Student: How does a nanobody grip a surface where greasy side chains lie among charges and exposed backbone, when every polar group it covers must give up water? That is the problem on the IS66 family transposase OrfD from Oleiphilus messinensis.

The target sequence, possibly one domain of the protein, is: MADKKAYQEWKTKAEQVRQISSDKKLARWQKAHLAGKALMGIDLNGLQSKHRRKFLNTISQINRILANYQLDSFDDYQKISEDELSEIIRLLKALTPP

The starting nanobody is: QVQLVESGGGSVQAGGSLRLSCAASGNSLSYYNTGWFRQAPGKEREGVAALFPGGSVTYYADSVKGRFTVSLDNAKNTVYLQMNSLKPEDTALYYCAARRPSLYTRRLLTGEYTYWGQGTQVTVSA

Here is the predicted structure of the unmutated complex.
């Protein structure tokens, strides 16, 4: 293990993503925004290179979707299509630590 | 930790060009969102240009669009800002900044960036 702290951060944020994704009180656009924010701040320097690549590839896929929209604020996630919101949420949920 | 050092600033006549460099050490910039900010005397620091991890452009300020180009050279671990058709209003202290990867927003906010260089002065004479 390269750095226990980085993997602990990842575990914590992955749990937050699961809780947000299953919260019946949240609209899908809210799930995508809040789950995305929950993954911020993970120290990629502490991960093995294969896990860094997985993390960055997943974020890159999500950001390609998001870049098609004018997303200046939290409310702007409402502009994203439901199909693309579902894909963003799926990608966030799949970003799990080993 | 990443450390950032800007260079390439100087004085130039209006219409001229400069190329700023931001050399990074301690970690690869390809793991970070990176960007250029500037601050004129008495004004708030503002975003100029920014990149996704891996070097694709996310942002240019409207005031520089078409004149400035931001790019990443992974081999040299250096971000560049090519500034063409310079105007006196481009006069400012230019900073390179980086933050850990995050989901895209169009906003380029100073408070979201953790790592900063010392700045390099650009002065454009009329």
């Amino acid at each position: 293990m390269a750095d226990k702290k980085a993997y602990q951060e990842w575990k914590t944020k992955a749990e937050q993503v699961r809780q947000i994704s299953s919260d019946k009180k949240l609209a899908r656009w809210q799930k995508a925004h809040l789950a995305g924010k929950a993954l911020m701040g993970i120290d990629l320097n502490g991960l093995q290179s294969k896990h860094r690549r997985k993390f960055l590839n997943t974020i890159s896929q999500i950001n390609r979707i998001l870049a098609n929209y004018q997303l200046d604020s939290f409310d702007d996630y409402q502009k994203i299509s439901e199909d693309e919101l579902s894909e963003i949420i799926r990608l966030l949920k799949a970003l799990t630590p080993p | 930790q990443v450390q950032l050092v800007e260079s390439g600033g100087g004085s130039v006549q209006a219409g001229g060009s400069l190329r700023l460099s931001c050399a990074a050490s301690g970690n690869s910039l390809s793991y970070y969102n990176t960007g250029w900010f500037r601050q004129a005397p008495g004004k708030e620091r503002e975003g100029v240009a920014a990149l996704f991890p891996g070097g694709s452009v996310t942002y240019y300020a409207d005031s520089v669009k078409g004149r400035f180009t931001v790019s990443l050279d992974n081999a040299k671990n250096t971000v560049y800002l090519q500034m063409n058709s310079l105007k006196p209003e481009d006069t400012a202290l230019y900073y390179c900044a980086a933050r850990r990867p995050s989901l895209y927003t169009r906003r380029l906010l100073t408070g979201e960036y953790t790592y900063w260089g010392q700045g390099t002065q650009v002065t454009v004479s009329a």

Tutor: Every structure and binding outcome here is a prediction from a modelled interface, not a measurement. Numbering runs sequentially along each chain, with no antibody scheme. Each trial mutates the working design, meaning the best binder so far. The starting design has no reliable placement on the target.

Student: What does the first trial, Y32S/Y104D in CDR1 and CDR3, do?

Tutor: Predicted affinity is lower, so we stay with the start. Two binder tyrosines give way to a small polar residue and an acid. Neither design docks convincingly, so contacts cannot explain the drop.

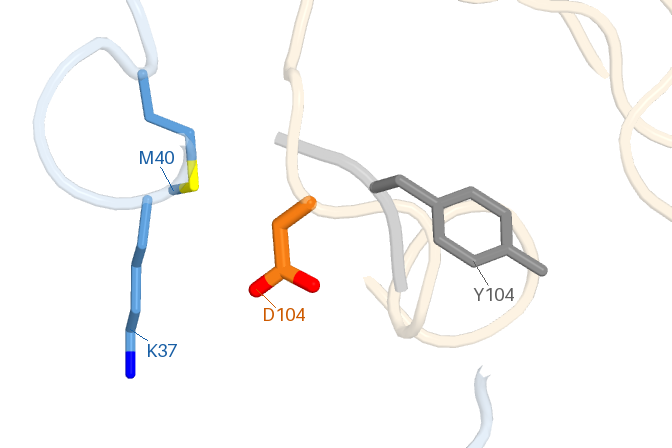
Y104D near target K37 and M40, with the old binder laid onto the new pose, the old side chain gray, the new one orange and target residues blue. Only one of the repeated predictions is pictured each time, with dashes for its possible hydrogen bonds; the discussion ignores those that don't recur across predictions.

Student: And N27R/G54A, in CDR1 and CDR2?

Tutor: Predicted affinity is much higher, and this becomes the working design. The binder now has a defined pose, with its R27 against target N45, while its A54 makes no lasting contact. Arginine adds reach and alanine may stiffen the loop, but the trial cannot divide the credit.

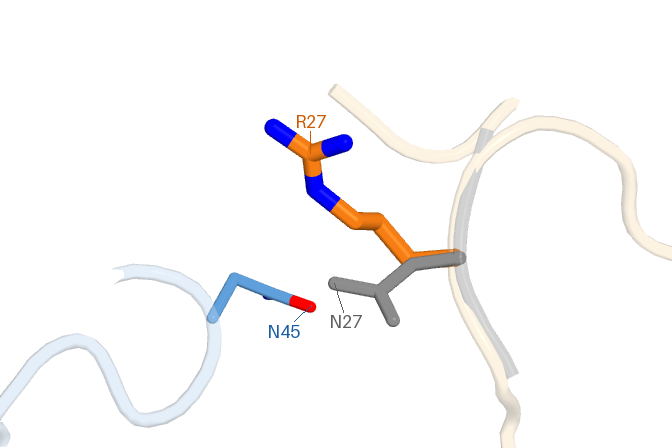
N27R beside target N45.

Student: What about F52L/R106I, in CDR2 and CDR3?

Tutor: That pair lowers predicted affinity sharply and is dropped. Binder F52 only grazes target N63, but binder R106 lies against target Q70 and D72, forms a salt bridge with D72 and hydrogen-bonds backbone to backbone with L71. The variant has no dependable pose. Isoleucine cannot pair with an acid, which is a plausible cause, though F52L may contribute.

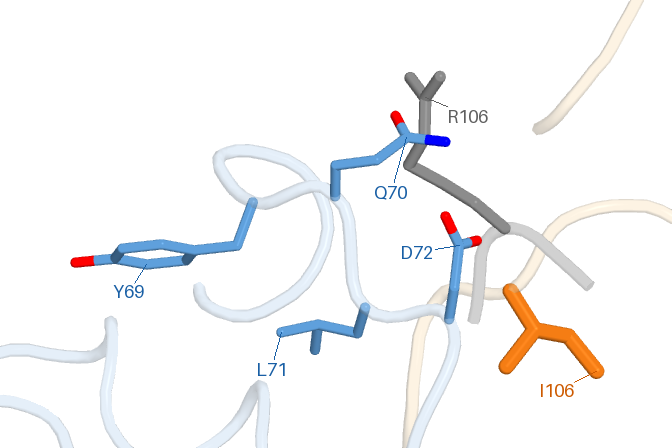
R106I with target Y69, Q70, L71 and D72.

Student: How does P53S/Y104W fare?

Tutor: Its predicted affinity is far lower, so neither mutation stays. Binder P53 rests on target I59, while binder Y104 lies along target N63, L66 and A67 and hydrogen-bonds to N63 through its backbone. The variant cannot be placed reliably. Serine may loosen CDR2, or tryptophan may be too bulky against that helix.

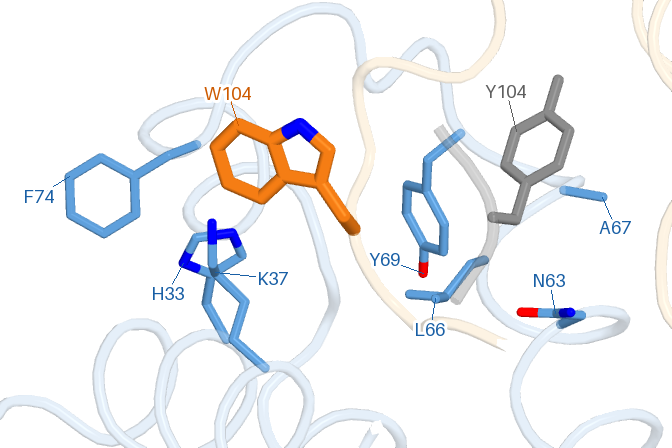
Y104W laid onto the earlier design's pose, with target residues including N63, L66 and A67.

Student: What comes of S28N/L108I, in CDR1 and CDR3?

Tutor: Predicted affinity is higher, and both join the working design. Neither position touches the target consistently, before or after, so the contacts leave the gain unexplained. An effect on loop shape is possible.

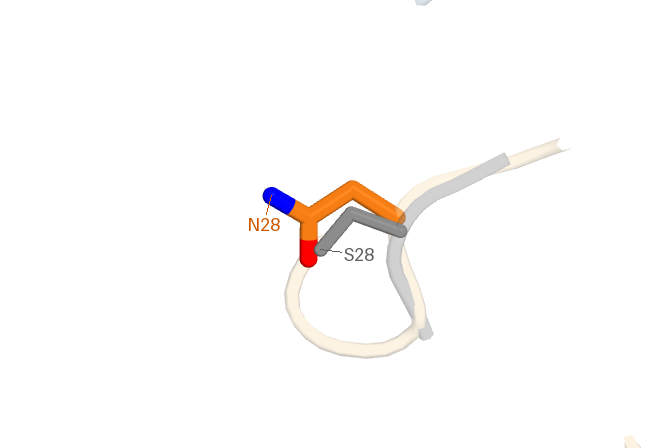
S28N, with no target residue close enough to draw.

Student: What does S102A do alone in CDR3?

Tutor: It lowers predicted affinity, and serine stays. The backbone of binder S102 hydrogen-bonds to target N63, whereas alanine merely brushes target M40 and N63. Binder V57 also loses contact with target A67. Since the missing bond comes from the backbone, the serine hydroxyl may help indirectly by shaping the loop.

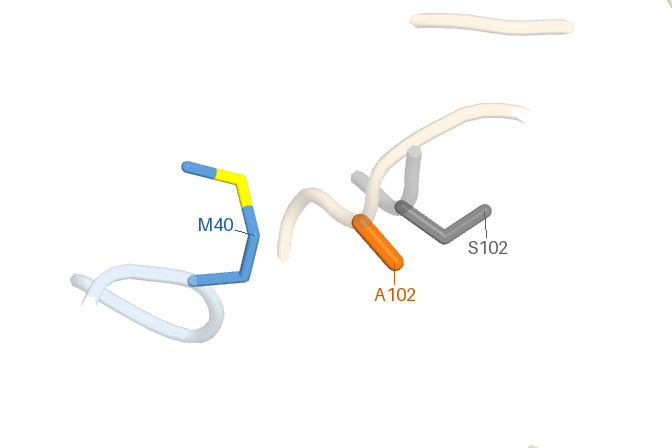
S102A near target M40.

Student: And S30A/L103I?

Tutor: Predicted affinity comes out much lower, and the pair is discarded. Binder position 30 loses a faint contact with target L56. Binder L103 sits against target G36, M40 and I62, and isoleucine keeps these and adds L66, but binder R100 loses its salt bridge to target D43. Branching nearer the backbone may shift CDR3, though S30A cannot be excluded. An added contact need not mean a better interface.

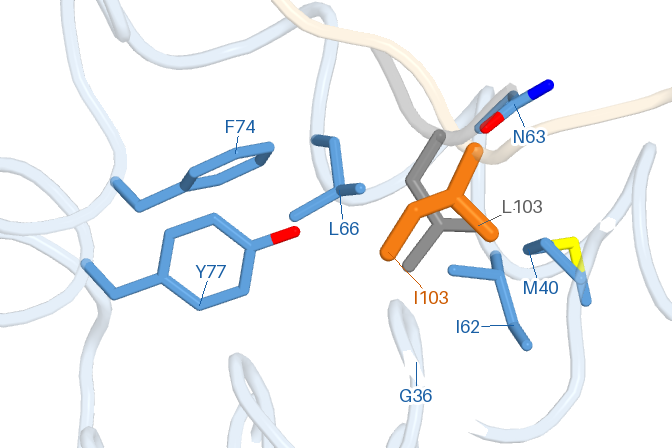
L103I among target residues including G36, M40, I62 and L66.

Student: What happens with Y104D by itself?

Tutor: Predicted affinity is far lower, so tyrosine remains. Aspartate gives up the contacts with target N63, L66 and A67, and binder R106 loses its bonds to target L71 and D72. New contacts from binder Y31, F52 and R106 to target N45, N63 and S73, respectively, do not compensate. A short, charged side chain probably suits this partly nonpolar helix face poorly.

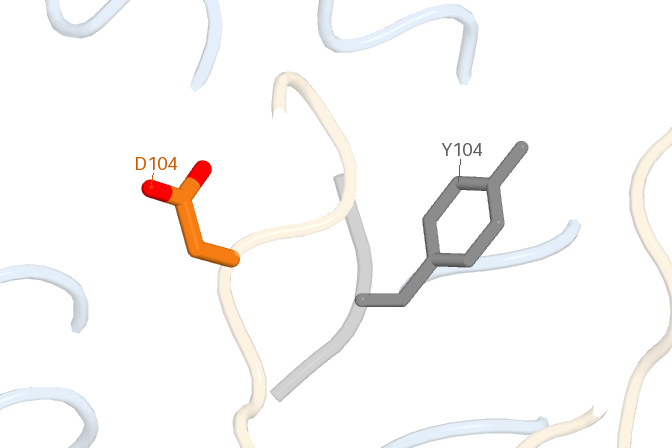
Y104D with the old binder laid onto the new pose and no target residue close enough to draw.

Student: Where does S56T/R106I lead?

Tutor: To much lower predicted affinity, leaving the working design unchanged. Binder S56 touches target S60, and binder R106 holds the target loop from Q70 to D72, but the variant finds no convincing pose. Both trials containing R106I end this way, which casts suspicion on it without isolating it.

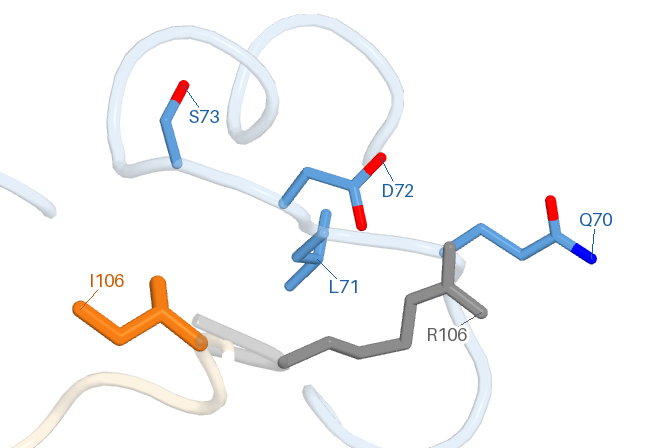
R106I laid onto the earlier design's pose, beside target Q70, L71, D72 and S73.

Student: How about Y31K/S56G?

Tutor: Predicted affinity falls steeply, and neither is kept. Binder Y31 lies against target R52 and L56 and hydrogen-bonds to R52, while binder S56 meets target S60. With the mutations, the placement becomes uncertain. Lysine would bring positive charge close to the target's arginine, and glycine removes a side chain and adds flexibility, so either could be responsible.

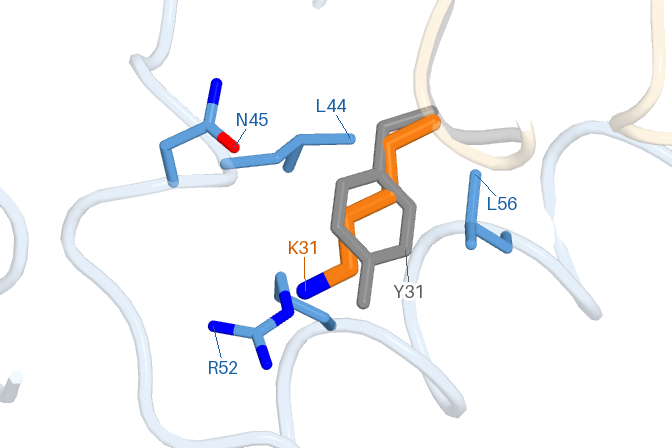
Y31K laid onto the earlier design's pose, with target L44, N45, R52 and L56.

Student: What is the result for V57W/R106K?

Tutor: Far lower predicted affinity, so both are set aside. Binder V57 contacts target N63, R64 and A67, and tryptophan loses N63. Binder K106 keeps the backbone bond to target L71 and still touches D72, but without the salt bridge or the Q70 contact. Binder R100 also loses its bridge to target D43.

Binder R27 and R107 gain bridges to target D43 and D72, respectively, and binder N28 gains a backbone hydrogen bond to target N45, yet these are not enough. Arginine's shape may matter at 106 as well as its charge, or tryptophan may crowd the helix.

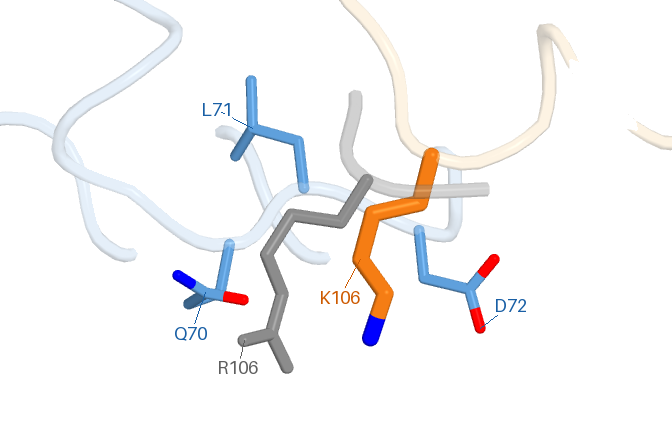
R106K with target Q70, L71 and D72.

Student: And the neighbouring mutations S102D/L103A?

Tutor: They make predicted affinity much lower and are not carried forward. Binder S102 bonds to target N63 and binder L103 covers target G36, M40 and I62, whereas the variant has no trustworthy pose. Alanine probably underfills that hydrophobic patch, and an aspartate next door may be costly to bury.

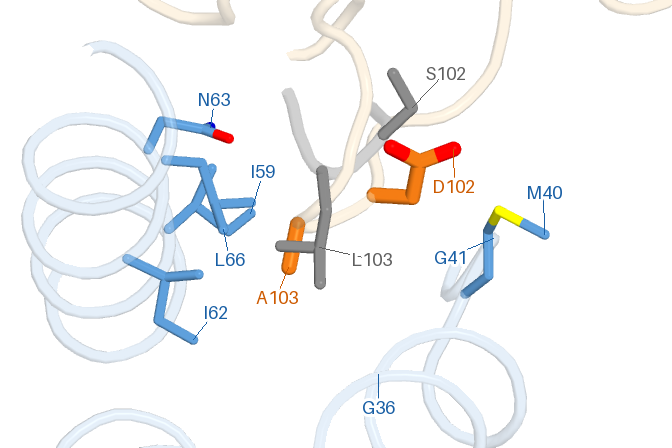
S102D/L103A with target residues including G36, M40, I62 and N63.

Student: What does F52P/R107I give?

Tutor: Predicted affinity is far lower, and the working design stands. Binder F52 and R107 only skim target N63 and D72, respectively, so their contacts hardly explain why the variant lacks a clear pose. Proline might distort CDR2, or the positive charge near target D72 might matter.

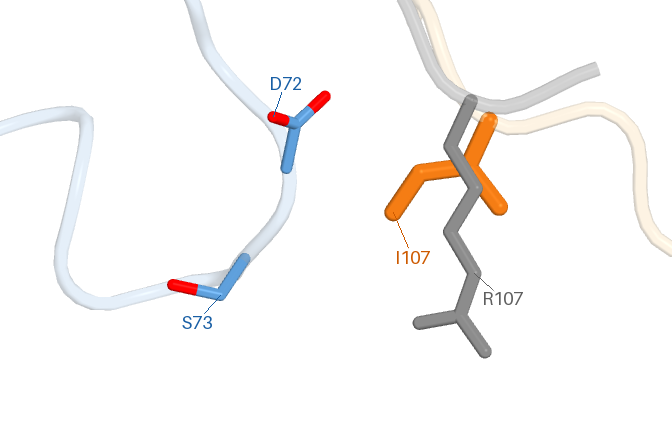
R107I near target D72 and S73.

Student: What about R99K in CDR3?

Tutor: Predicted affinity is higher, and K99 enters the working design. Neither arginine nor lysine makes a persistent target contact here, so direct contacts do not explain it. Lysine may suit the base of the loop better.

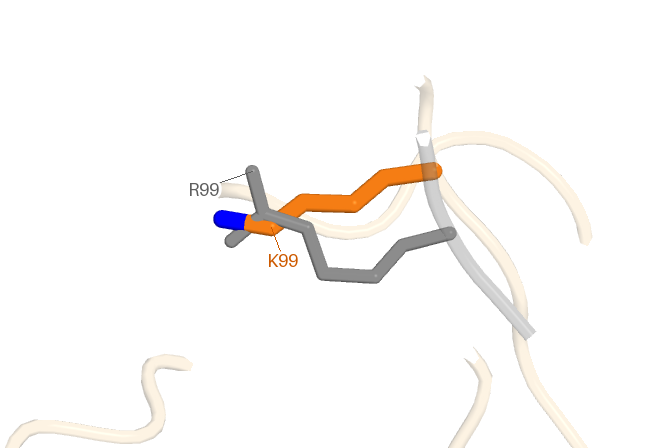
R99K, with no target residue near enough to draw.

Student: How does Y31T/Y104I compare?

Tutor: It has much lower predicted affinity, so both tyrosines stay. Binder Y31 now spans target L44, N45, R52 and L56, still hydrogen-bonding to R52, and binder Y104 covers target N63, L66 and A67. The variant does not dock reliably. Smaller, branched side chains may be poor substitutes for flat rings, though the two effects cannot be separated.

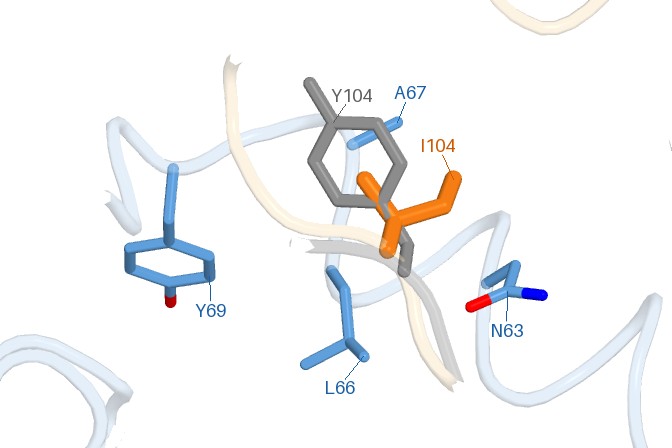
Y104I with target N63, L66, A67 and Y69.

Student: And R100N/R107L?

Tutor: Predicted affinity drops a long way, and both arginines are retained. In the working design, binder R100 forms a salt bridge with target E9, hydrogen-bonds to the G41 backbone and touches G41 and D43. Asparagine keeps only the G41 interactions. Binder position 107 moves from target D72 to S73 and F74, binder P53 shifts from target I59 to L56, and binder T105 loses its hydrogen bond to the target L71 backbone. Removing positive charges beside these acids probably lets the binder slip.

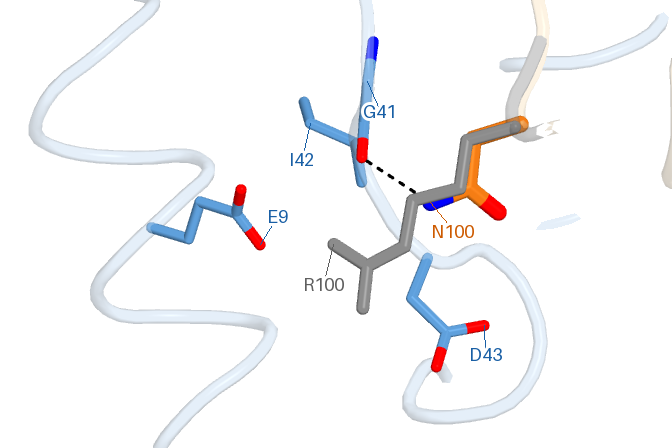
R100N with target E9, G41, I42 and D43.

Student: What follows from R27K/Y31Q?

Tutor: Predicted affinity is far lower, and the pair is rejected. Binder K27 still touches target N45 but lacks arginine's salt bridge to D43. Binder Q31 contacts target L44 and R52 and gains hydrogen bonds to N45, but loses L56 and the hydrogen bond to R52. The new polar bonds apparently cannot repay the combined losses.

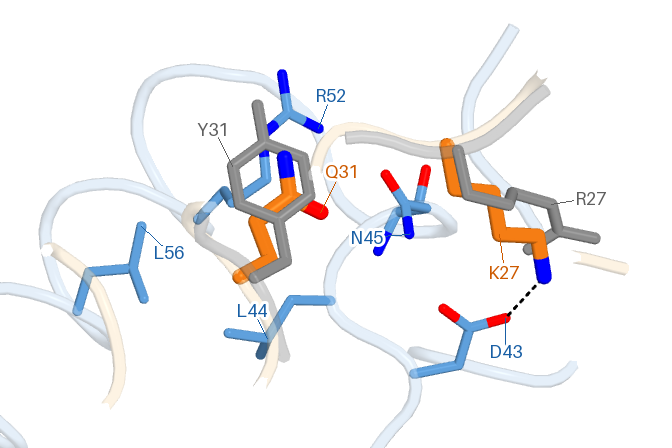
R27K/Y31Q with target D43, L44, N45, R52 and L56.

Student: What does L103R do?

Tutor: It gives much lower predicted affinity, so leucine stays. Binder L103 nestles against target G36, M40, I62 and L66, and with arginine no credible pose emerges. This single mutation suggests that the nonpolar pocket cannot accommodate a long, charged side chain.

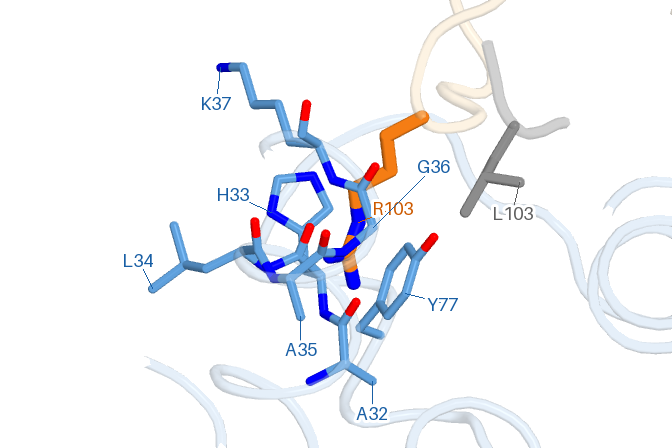
L103R laid onto the earlier design's pose, with target residues including H33, G36, K37 and Y77.

Student: Which design is best overall?

Tutor: The one carrying N27R/S28N/G54A/R99K/L108I. Its predicted affinity is much higher than that of the start, with moderate confidence in the modelled interface.

Its sequence is: QVQLVESGGGSVQAGGSLRLSCAASGRNLSYYNTGWFRQAPGKEREGVAALFPAGSVTYYADSVKGRFTVSLDNAKNTVYLQMNSLKPEDTALYYCAAKRPSLYTRRILTGEYTYWGQGTQVTVSA

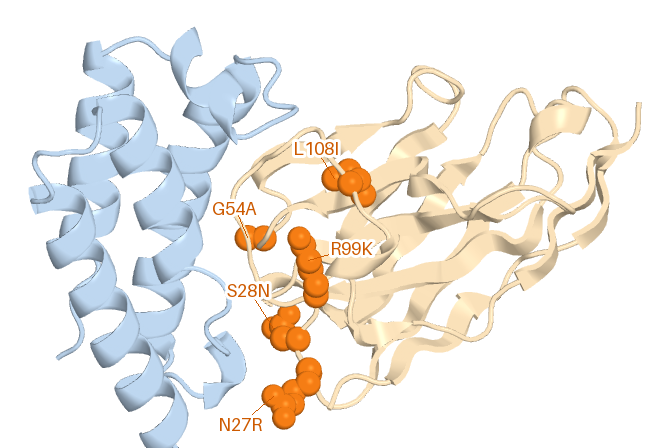
The whole final complex, with the target pale blue, the binder pale orange and side chains that differ from the start as orange spheres.

Student: So what does this target want from a binder?

Tutor: The predictions favor a nonpolar centre in CDR3, with leucine at binder 103 against target G36, M40, I62 and L66, and tyrosine at 104 along target N63, L66 and A67. Single mutations argue against arginine at 103 and aspartate at 104, and for serine over alanine at 102.

Around that centre, they favor binder arginines facing target acids: R27 with D43, R100 with E9, and R106 with D72, with R107 alongside. Binder Y31 supplies a ring and a hydrogen bond near target R52, while the compact binder residues P53, S56 and V57 line the target helix from I59 to A67. These preferences come from paired mutations and are less certain.

Loop shape probably matters too, since the backbones of binder P101 and R106 pair with those of target G41 and L71, and some conservative mutations away from the contacts raise predicted affinity. The predictions advise against putting charge in the centre, stripping away the contacting tyrosines and arginines, or assuming that a similar side chain will serve equally well at the interface.